# Mutating an antibody Fv against a YolD-like protein

A tryptophan, set among aromatic and acidic residues on a β-strand, marked the centre of the site studied on a YolD-like family protein from Bacillales. All structures and binding outcomes described here were predicted by computation, and none came from an assay.

Target sequence: MAEYVKLLNDLNKDYYRQLKPILDEYQLEEFEDKIHTAMEFASPVMFTVWEDGFDWEYTGMIHRLDPLTKMIHLELENEKGHIIRVKFEDIVGVEVRE

Starting Fv: VH: QVQLQESGPGLVKPSETLSLTCTVSGGSILSDNTWWGWIRQPPGKGLEWIGSIDDDGSTYYNPSLKSRVTISVDTSKNQFSLKMNSMTAADTAVYYCARIFVKTDDDGNYLGILMVSYWGQGTLVTVSS VL: QSALTQPPSVSGAPGQRVAISCTGSSANIGGGASVHWYQQLPRTAPKLLIYGNNRRPSGVPDRFSGSQSGTSASLVITGLQPEDEADYFCQSAGSDLTSLVFGTGTKVTVL

The two are predicted to dock like this:
């Protein structure tokens, strides 16, 4: 898995865009644990989200998990009221802030 | 890999209309979270955004240029275009086409994220008699 | 529209650190608009260098870093190399959130 990802990245070295990371089961489980911890303690979370070849950071409060659509509704820490939908499959990093 | 290539005349007479086309390859012009734009740079000077068009045909223009600029898209050719009327010597510049990443919230409101992800090579347009 | 303000030039010897300021207002950077940076090598098109205030796209060396605070942003180049001699532009969304506003540009000279 890691060798395949490295090969794809080597083939695309001339792009500013990166290929979508392939996460293993341990990383996915770790993200899920962090998400549930953040919801339990109402802690802000920084998500790193792969979009169109770039990693974007969004920090906020998890407003809602939708298991049917596999979306996270995140209320951003920016100007109040912005809620974005993040596909779980696009998340490549999770950091909980206490 | 997305690539952008400008085409059009390099010389325009004063008062005439500039017409440029940008051909997009390595990706679809119909892309989520994407605007297509034009940016110019007078020789030795800074960058000036001219305008943008999204995939549904909505346009946004620099207010200082809005009265004489039209941007359009041709999805069947994977191209977008700039027309600028009433050219003067002050419009002499390198013209770049651009792919712009745009982010909105759940209600379609803009988040203040507008990023030029790719630039064309640029084409010099000289306005001279 | 008001451009973002950058120093016209900065210089440094190879290996040194240089910093480029990008000053906006509460209407753009101070209102939460993300800041992006572009490198323009001589006689070439600009290229994305830093996005989302502080992230590097693939292929950009880690000696380039960005930050944002208040109404301003900064690009820092550590370990300055001769190939870093270029023009650097910051950019954000304007107050209408649909305009692109560029900085005035900074020429980096490697001594």
């Amino acid at each position: 898995m890691a060798e395949y990802v490295k090969l794809l990245n080597d083939l695309n070295k001339d792009y500013y865009r990166q290929l979508k990371p392939i996460l293993d089961e341990y990383q996915l489980e770790e993200f899920e644990d962090k998400i549930h911890t953040a919801m339990e303690f109402a802690s802000p979370v920084m998500f790193t989200v792969w979009e169109d070849g770039f990693d974007w950071e969004y920090t906020g409060m998890i407003h809602r998990l939708d298991p049917l659509t596999k979306m996270i509704h995140l209320e951003l820490e920016n100007e109040k009221g912005h809620i974005i939908r993040v596909k779980f499959e696009d998340i490549v990093g999770v950091e909980v802030r206490e | 890999q997305v690539q952008l290539q400008e085409s059009g005349p390099g010389l325009v007479k004063p008062s005439e209309t500039l017409s440029l086309t940008c051909t997009v390859s390595g990706g679809s012009i119909l892309s989520d979270n994407t605007w297509w734009g034009w940016i110019r740079q007078p020789p030795g000077k800074g960058l000036e955004w001219i305008g943008s068009i999204d995939d549904d045909g909505s346009t946004y223009y620099n207010p200082s240029l809005k009265s004489r600029v039209t941007i359009s898209v041709d999805t069947s050719k994977n191209q977008f275009s700039l027309k600028m009327n009433s050219m003067t010597a002050a419009d002499t510049a390198v013209y770049y086409c651009a792919r712009i990443f745009v982010k909105t919230d759940d209600d379609g409101n803009y988040l203040g994220i507008l990023m030029v992800s790719y630039w064309g090579q640029g084409t010099l347009v000289t306005v001279s008699s | 529209q008001s451009a973002l303000t950058q120093p016209p030039s900065v210089s440094g010897a190879p290996g040194q650190r240089v910093a480029i300021s990008c000053t906006g207002s509460s209407a753009n950077i101070g209102g939460g608009a993300s800041v992006h940076w572009y490198q323009q090598l001589p006689r070439t098109a600009p290229k994305l260098l830093i996005y989302g205030n502080n992230r590097r796209p693939s292929g950009v060396p880690d000696r380039f870093s960005g930050s944002q605070s208040g109404t301003s942003a900064s690009l820092v180049i550590t370990g300055l190399q001769p190939e870093d001699e270029a023009d650097y532009f910051c950019q954000s969304a304007g107050s209408d959130l649909t305009s692109l506003v560029f900085g005035t540009g900074t020429k980096v000279t490697v001594l």

Binder residues are prefixed HC (heavy chain) or LC (light chain), and unprefixed residues belong to the target. Numbering is sequential along each chain.

In the starting model, CDR-H3 and the LC surrounded that tryptophan, Trp56, and the nearby Phe54, while basic side chains paired with Glu51, Asp52, Asp55 and Glu57. Each variant was made from the best design so far, termed the current lead.

## 1. HC I113K and Y118W

In CDR-H3, HC Ile113 rested on Trp56 and HC Tyr118 on Arg17. When both mutations were applied, predicted binding went up, and the variant became the current lead. HC Lys113 still lay against Trp56, as the long hydrocarbon stem of lysine allows, while HC Trp118 met Tyr16 and HC Leu111 reached Glu79. Neither mutation could be credited alone.

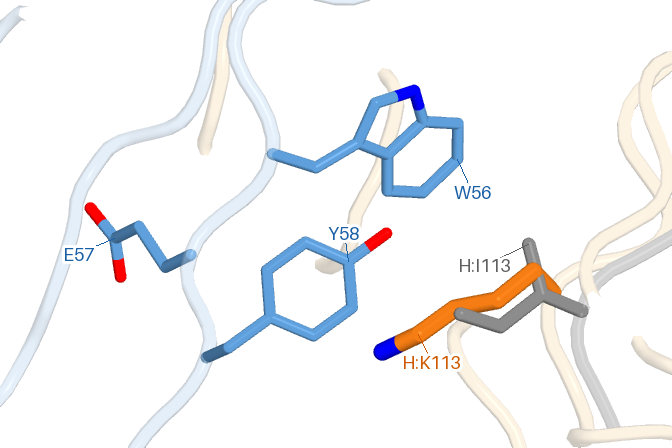
HC I113K beside Trp56, Glu57 and Tyr58, with the old side chain gray, the new one orange and target residues blue. These views use one predicted model apiece and draw its polar contacts as dashes; only those that persist from model to model count as bonds in the text.

## 2. HC D55Y, F101Y and K113I

HC Phe101 contacted Glu51 and Trp56, HC Lys113 contacted Trp56, and HC Asp55 in CDR-H2 had no stable partner. Of the two designs, the current lead was predicted to bind far better. HC Tyr101 hydrogen-bonded to Glu51, HC Ile113 stayed on Trp56 and HC Tyr55 remained free. HC Leu111 lost Glu79, which hardly explained so large a drop.

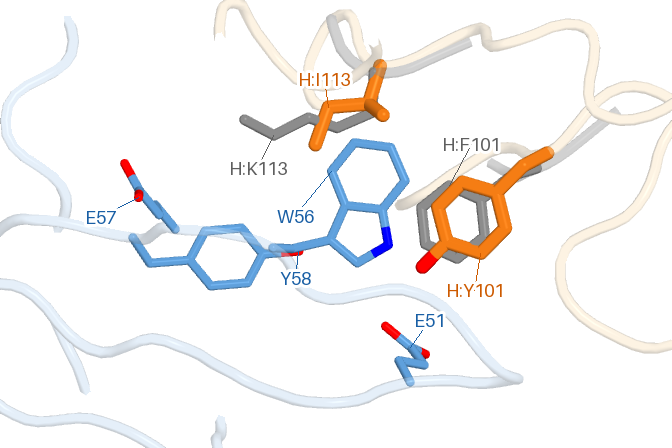
HC F101Y and K113I near Glu51, Trp56, Glu57 and Tyr58.

## 3. HC F101Y, G112P and K113I

The same two mutations over Trp56 were combined with replacement of HC Gly112, which grazed Glu79. Predicted affinity was far lower than that of the current lead. HC Pro112 took over the Glu79 contact from HC Leu111, and HC Asp106 gained a hydrogen bond to His73, but these additions evidently did not compensate.

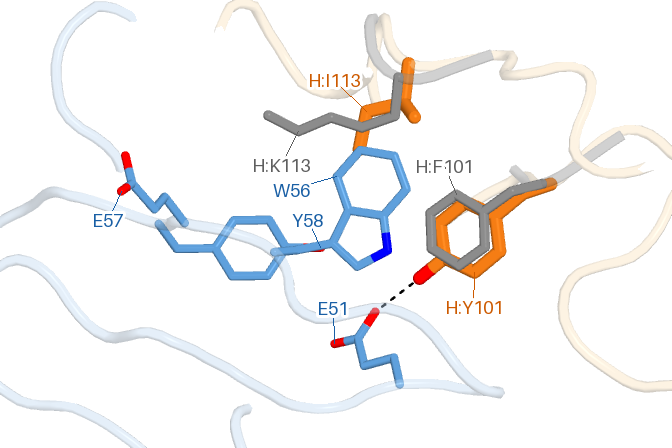
HC F101Y and K113I with Glu51 and Trp56 to Tyr58.

## 4. HC S117K with LC G31R and G52L

HC Ser117 sat against Phe54, while LC Gly31 and LC Gly52 brushed Asn78 and Trp56, respectively. The prediction was a large loss of binding. The variant could not be placed reliably on the target, so its contacts were unknown. Larger side chains may have crowded the aromatic pair.

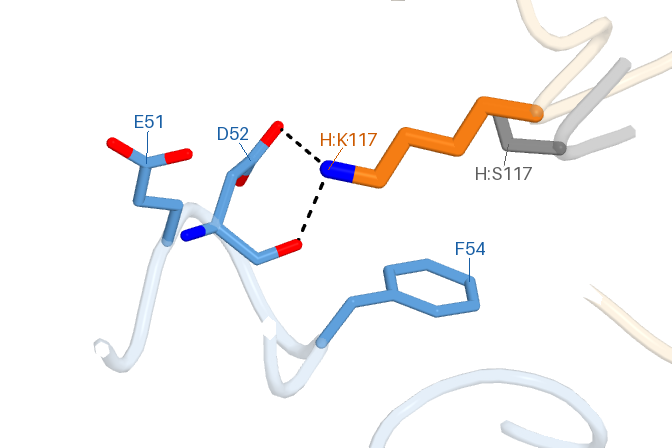
HC S117K near Glu51, Asp52 and Phe54.

## 5. HC Y60S, F101Q and L111I

HC Phe101 lay on Glu51 and Trp56, and HC Leu111 on Leu76, Glu79 and His82; HC Tyr60 made no lasting contact. With these mutations, modelled binding fell sharply. No dependable pose emerged. Removing an aromatic ring from beside Trp56 was a plausible cause, though it was not tested alone.

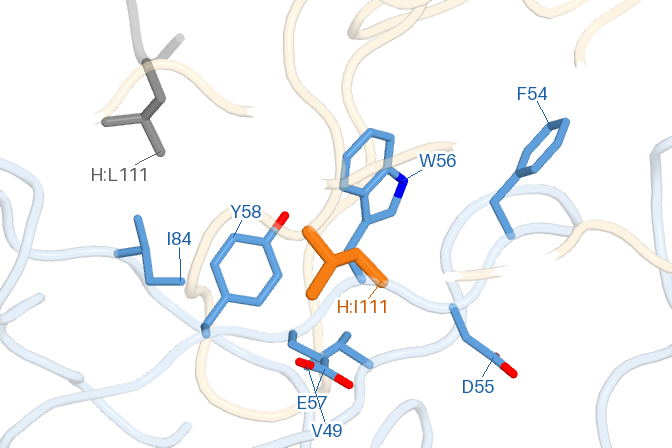
HC L111I, with the variant overlaid on the earlier pose, showing target residues including Phe54, Trp56, Tyr58 and Ile84.

## 6. HC F101Y and K113I

These two neighbours of Trp56 were next mutated without any third change. Between this variant and the current lead, the prediction strongly favored the lead. Again HC Tyr101 bonded to Glu51 and HC Leu111 lost Glu79. The pair was thus sufficient for a large loss in this background, although its members' effects were not separated.

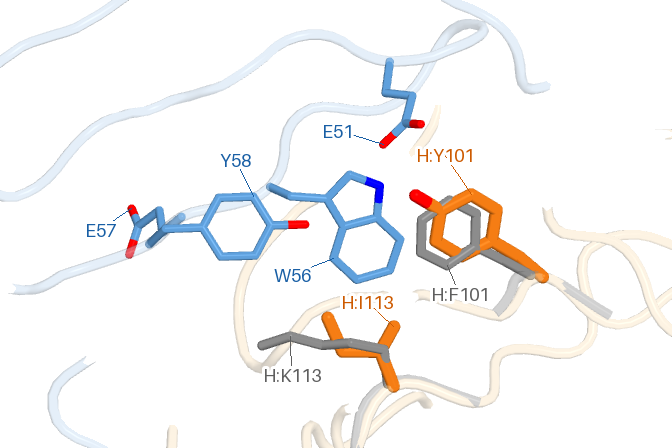
HC F101Y and K113I alongside Glu51, Trp56, Glu57 and Tyr58.

## 7. LC G32L, Y51W and S58N

The framework residue LC Tyr51 covered Phe54 to Trp56 and hydrogen-bonded to the Asp55 backbone. LC Ser58 shared a backbone hydrogen bond with Tyr16, and LC Gly32 skimmed Asn78 and Glu79. Computed affinity was far lower, and the binding pose was uncertain. Tryptophan may have been too bulky for the tyrosine's place, but the other mutations could have contributed.

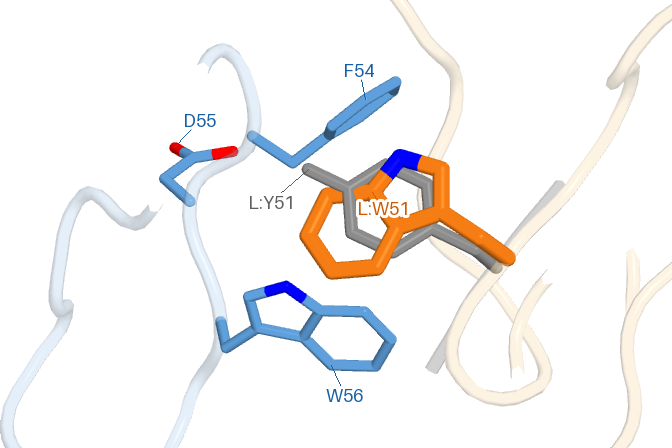
LC Y51W beside Phe54, Asp55 and Trp56.

## 8. HC N109A with LC R55F and S58T

In CDR-L2, LC Arg55 formed salt bridges with Asp55 and Glu57 and bonded to the Asp55 backbone, while LC Ser58 bonded to Tyr16. HC Asn109 grazed His82. The predicted result was a loss of binding. LC Phe55 touched both acids but could not pair with them, LC Thr58 lacked the Tyr16 bond, and LC Leu48 left Phe54. The missing polar interactions probably contributed.

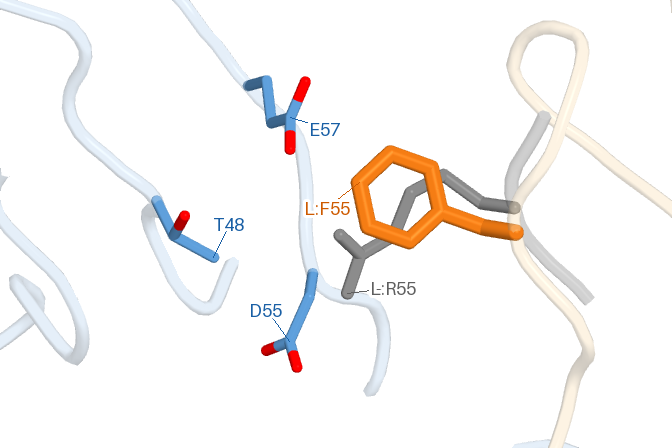
LC R55F near Thr48, Asp55 and Glu57.

## 9. LC S34Y and S58N

LC Ser34 in CDR-L1 only just reached Trp56, and LC Ser58 held the Tyr16 backbone. When both were replaced, predicted binding went down. LC Tyr34 settled on Trp56 and LC Asn58 added a bond to the Tyr15 backbone, but Asp55 lost its packing with LC Tyr51 and its backbone bond to LC Arg55. The new contacts seemingly displaced more useful ones.

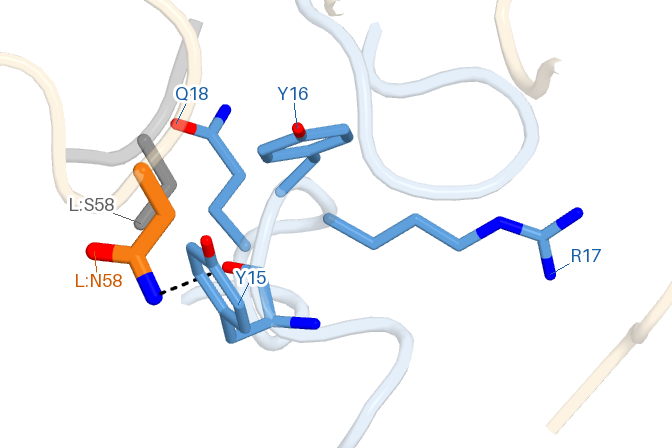
LC S58N beside Tyr15, Tyr16, Arg17 and Gln18.

## 10. LC S34I and Y51H

LC Ser34 lay at the edge of Trp56, and LC Tyr51 spanned Phe54 to Trp56. Of the two designs, the better predicted binder was the current lead. LC Ile34 found no stable partner. LC His51 hydrogen-bonded to Asp55 but no longer packed against it, and LC Arg55 again lost its backbone bond, suggesting a poorer fit along this strand.

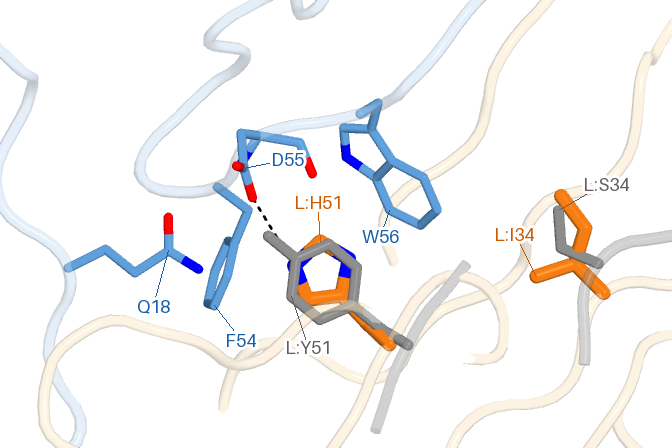
LC Y51H and S34I with Gln18, Phe54, Asp55 and Trp56.

## 11. HC D105S and Y110W with LC R55N

HC Asp105 hydrogen-bonded to His82, which HC Tyr110 brushed, and LC Arg55 bridged Asp55 and Glu57. The variant's expected affinity was far below that of the current lead. None of the new side chains made firm contact, and HC Leu111 lost Leu76 and Glu79. Loosening two separate polar anchors probably accounted for the size of the loss.

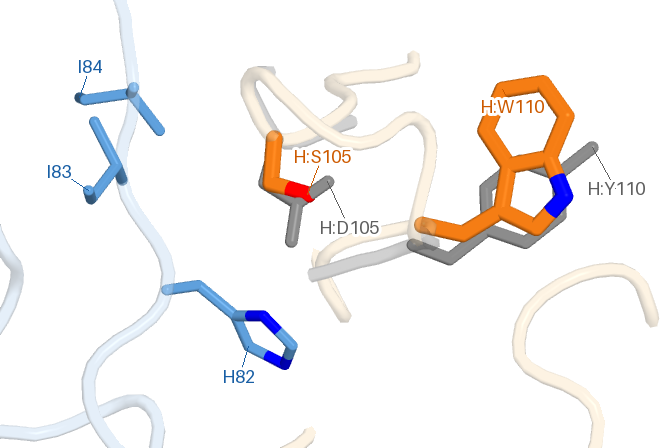
HC D105S and Y110W near His82, Ile83 and Ile84.

## 12. HC K103Q and L111I with LC S58T

HC Lys103 formed a salt bridge with Glu51, HC Leu111 touched Leu76, Glu79 and His82, and LC Ser58 bonded to Tyr16. The computed outcome was a loss of binding. The pose shifted: HC Gln103 bonded to Tyr58, HC Ile111 retained only His82, and LC Thr58 moved to Gln18. HC Lys113 took over the Glu51 salt bridge, apparently without making up the difference.

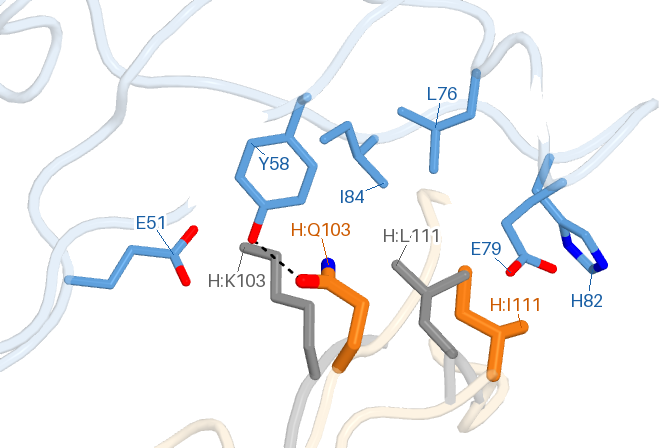
HC L111I and K103Q with Glu51, Tyr58, Leu76, Glu79, His82 and Ile84.

## 13. HC W36Q, D55Y and F101Y

HC Phe101 rested on Glu51 and Trp56, whereas neither HC Trp36 in CDR-H1 nor HC Asp55 consistently met the target. With all three mutated, predicted binding rose, and this variant became the current lead.

HC Tyr101 kept the ring contacts and hydrogen-bonded to both Glu51 and Tyr58. HC Gln36 and HC Tyr55 had no stable partners, yet HC Asp32 gained a salt bridge with Lys87, HC Thr34 met Asp52 and HC Lys103 regained Tyr58. This design differed from variant 2 only in having HC Gln36 and HC Lys113, so one or both presumably helped the loops settle differently.

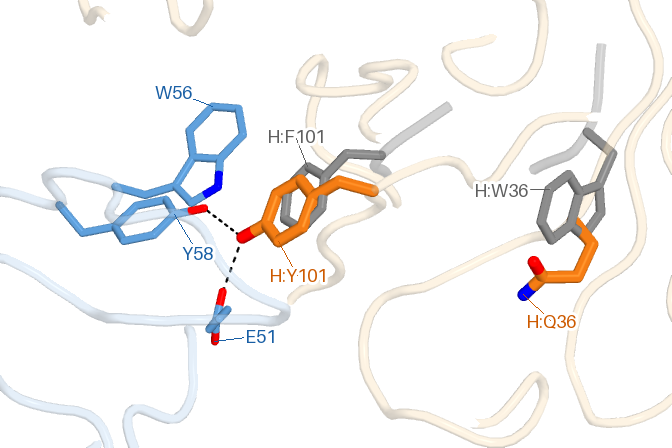
HC F101Y and W36Q with Glu51, Trp56 and Tyr58.

## 14. HC W35E and K113I

In the new lead, HC Lys113 lay on Trp56 and paired with Glu79, while HC Trp35 had no regular contact. Neither design was predicted to bind clearly better, and the current lead was retained. HC Glu35 remained unengaged, and HC Ile113 touched Trp56 and Tyr58, perhaps offsetting the lost salt bridge. The penalty for combining HC Tyr101 with HC Ile113 therefore appeared to depend on the surrounding sequence.

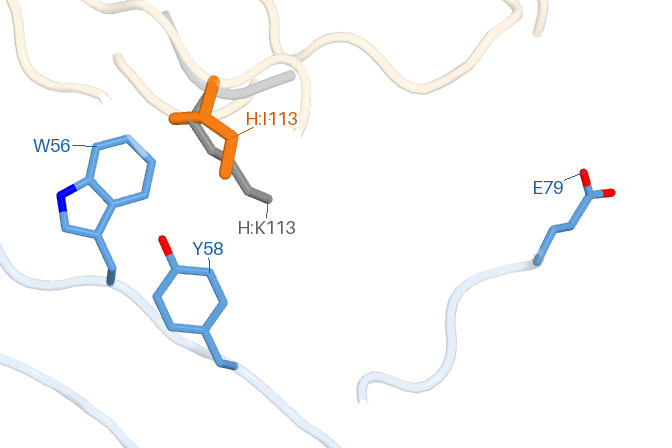
HC K113I near Trp56, Tyr58 and Glu79.

## 15. HC Y101F and K113I

HC Tyr101 bonded to Glu51 and Tyr58, and HC Lys113 paired with Glu79. Modelled affinity was lower than for the current lead. Both replacements preserved contact with Trp56 but gave up those polar interactions. Since variant 14 had tolerated the isoleucine, the missing hydroxyl was the likelier cause.

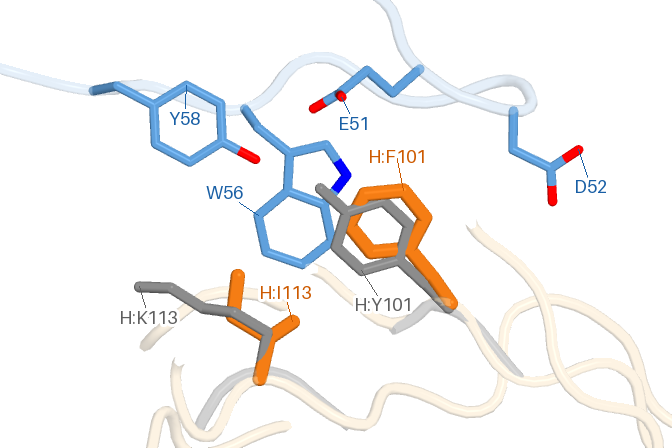
HC Y101F and K113I near Glu51, Asp52, Trp56 and Tyr58, with the earlier binder overlaid on the new pose.

## 16. HC S31D and Y101F with LC S58T

HC Ser31 lightly touched Asp52, HC Tyr101 linked Glu51 and Tyr58, and LC Ser58 now only grazed Gln18. The prediction was a loss of binding. HC Asp31 put a negative charge near Asp52, HC Phe101 lacked the hydrogen bonds, and LC Thr58 had no stable contact. The salt bridges to Lys87 and Glu79 also disappeared. Repulsion and the lost hydroxyl may both have contributed.

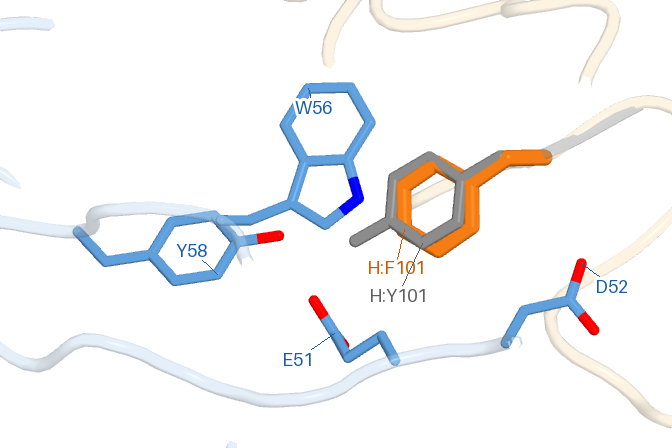
HC Y101F beside Glu51, Asp52, Trp56 and Tyr58.

## The final design and the preferences of the target

Variant 13 was the best design overall. It carried HC W36Q, D55Y, F101Y, I113K and Y118W and was predicted to bind far better than the start, although its interface was modelled with only moderate confidence.

Final Fv: VH: QVQLQESGPGLVKPSETLSLTCTVSGGSILSDNTWQGWIRQPPGKGLEWIGSIDYDGSTYYNPSLKSRVTISVDTSKNQFSLKMNSMTAADTAVYYCARIYVKTDDDGNYLGKLMVSWWGQGTLVTVSS VL: QSALTQPPSVSGAPGQRVAISCTGSSANIGGGASVHWYQQLPRTAPKLLIYGNNRRPSGVPDRFSGSQSGTSASLVITGLQPEDEADYFCQSAGSDLTSLVFGTGTKVTVL

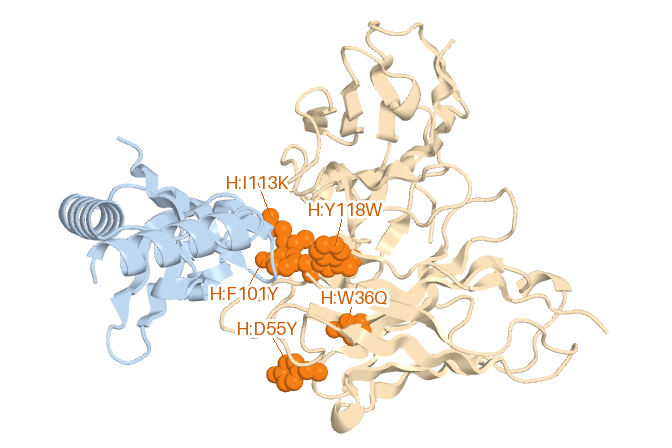
The final complex, with the target pale blue, the binder pale orange and side chains that differ from the start as orange spheres.

The predictions favored a binder that enclosed Phe54 and Trp56 and complemented the acids around them. HC Tyr101, HC Met115, HC Ser117, LC His36, LC Leu48, LC Tyr51 and LC Pro57 formed the enclosure. HC position 113 joined it with lysine, which also reached Glu79, or in a suitable background with isoleucine. Tyrosine at HC position 101 was favored only in the setting where it bonded to both Glu51 and Tyr58.

Around this core, the favored design placed positive charges opposite the acids: HC Arg99 at Asp52, HC Lys103 at Glu51, and LC Arg55 at Asp55 and Glu57. Acidic side chains served elsewhere, with HC Asp32 at Lys87, HC Asp106 at Arg85, and HC Asp105 joining HC Leu111 at His82.

Because mutations always came in groups, warnings about single positions remained tentative. The predictions disfavored variants that removed the charge at HC positions 103 or 105 or LC position 55, replaced LC Tyr51, LC Ser58 or HC Leu111, put an acid beside Asp52, or enlarged the small residues bordering the aromatic pair, namely HC Ser117, LC Ser34 and LC Gly52.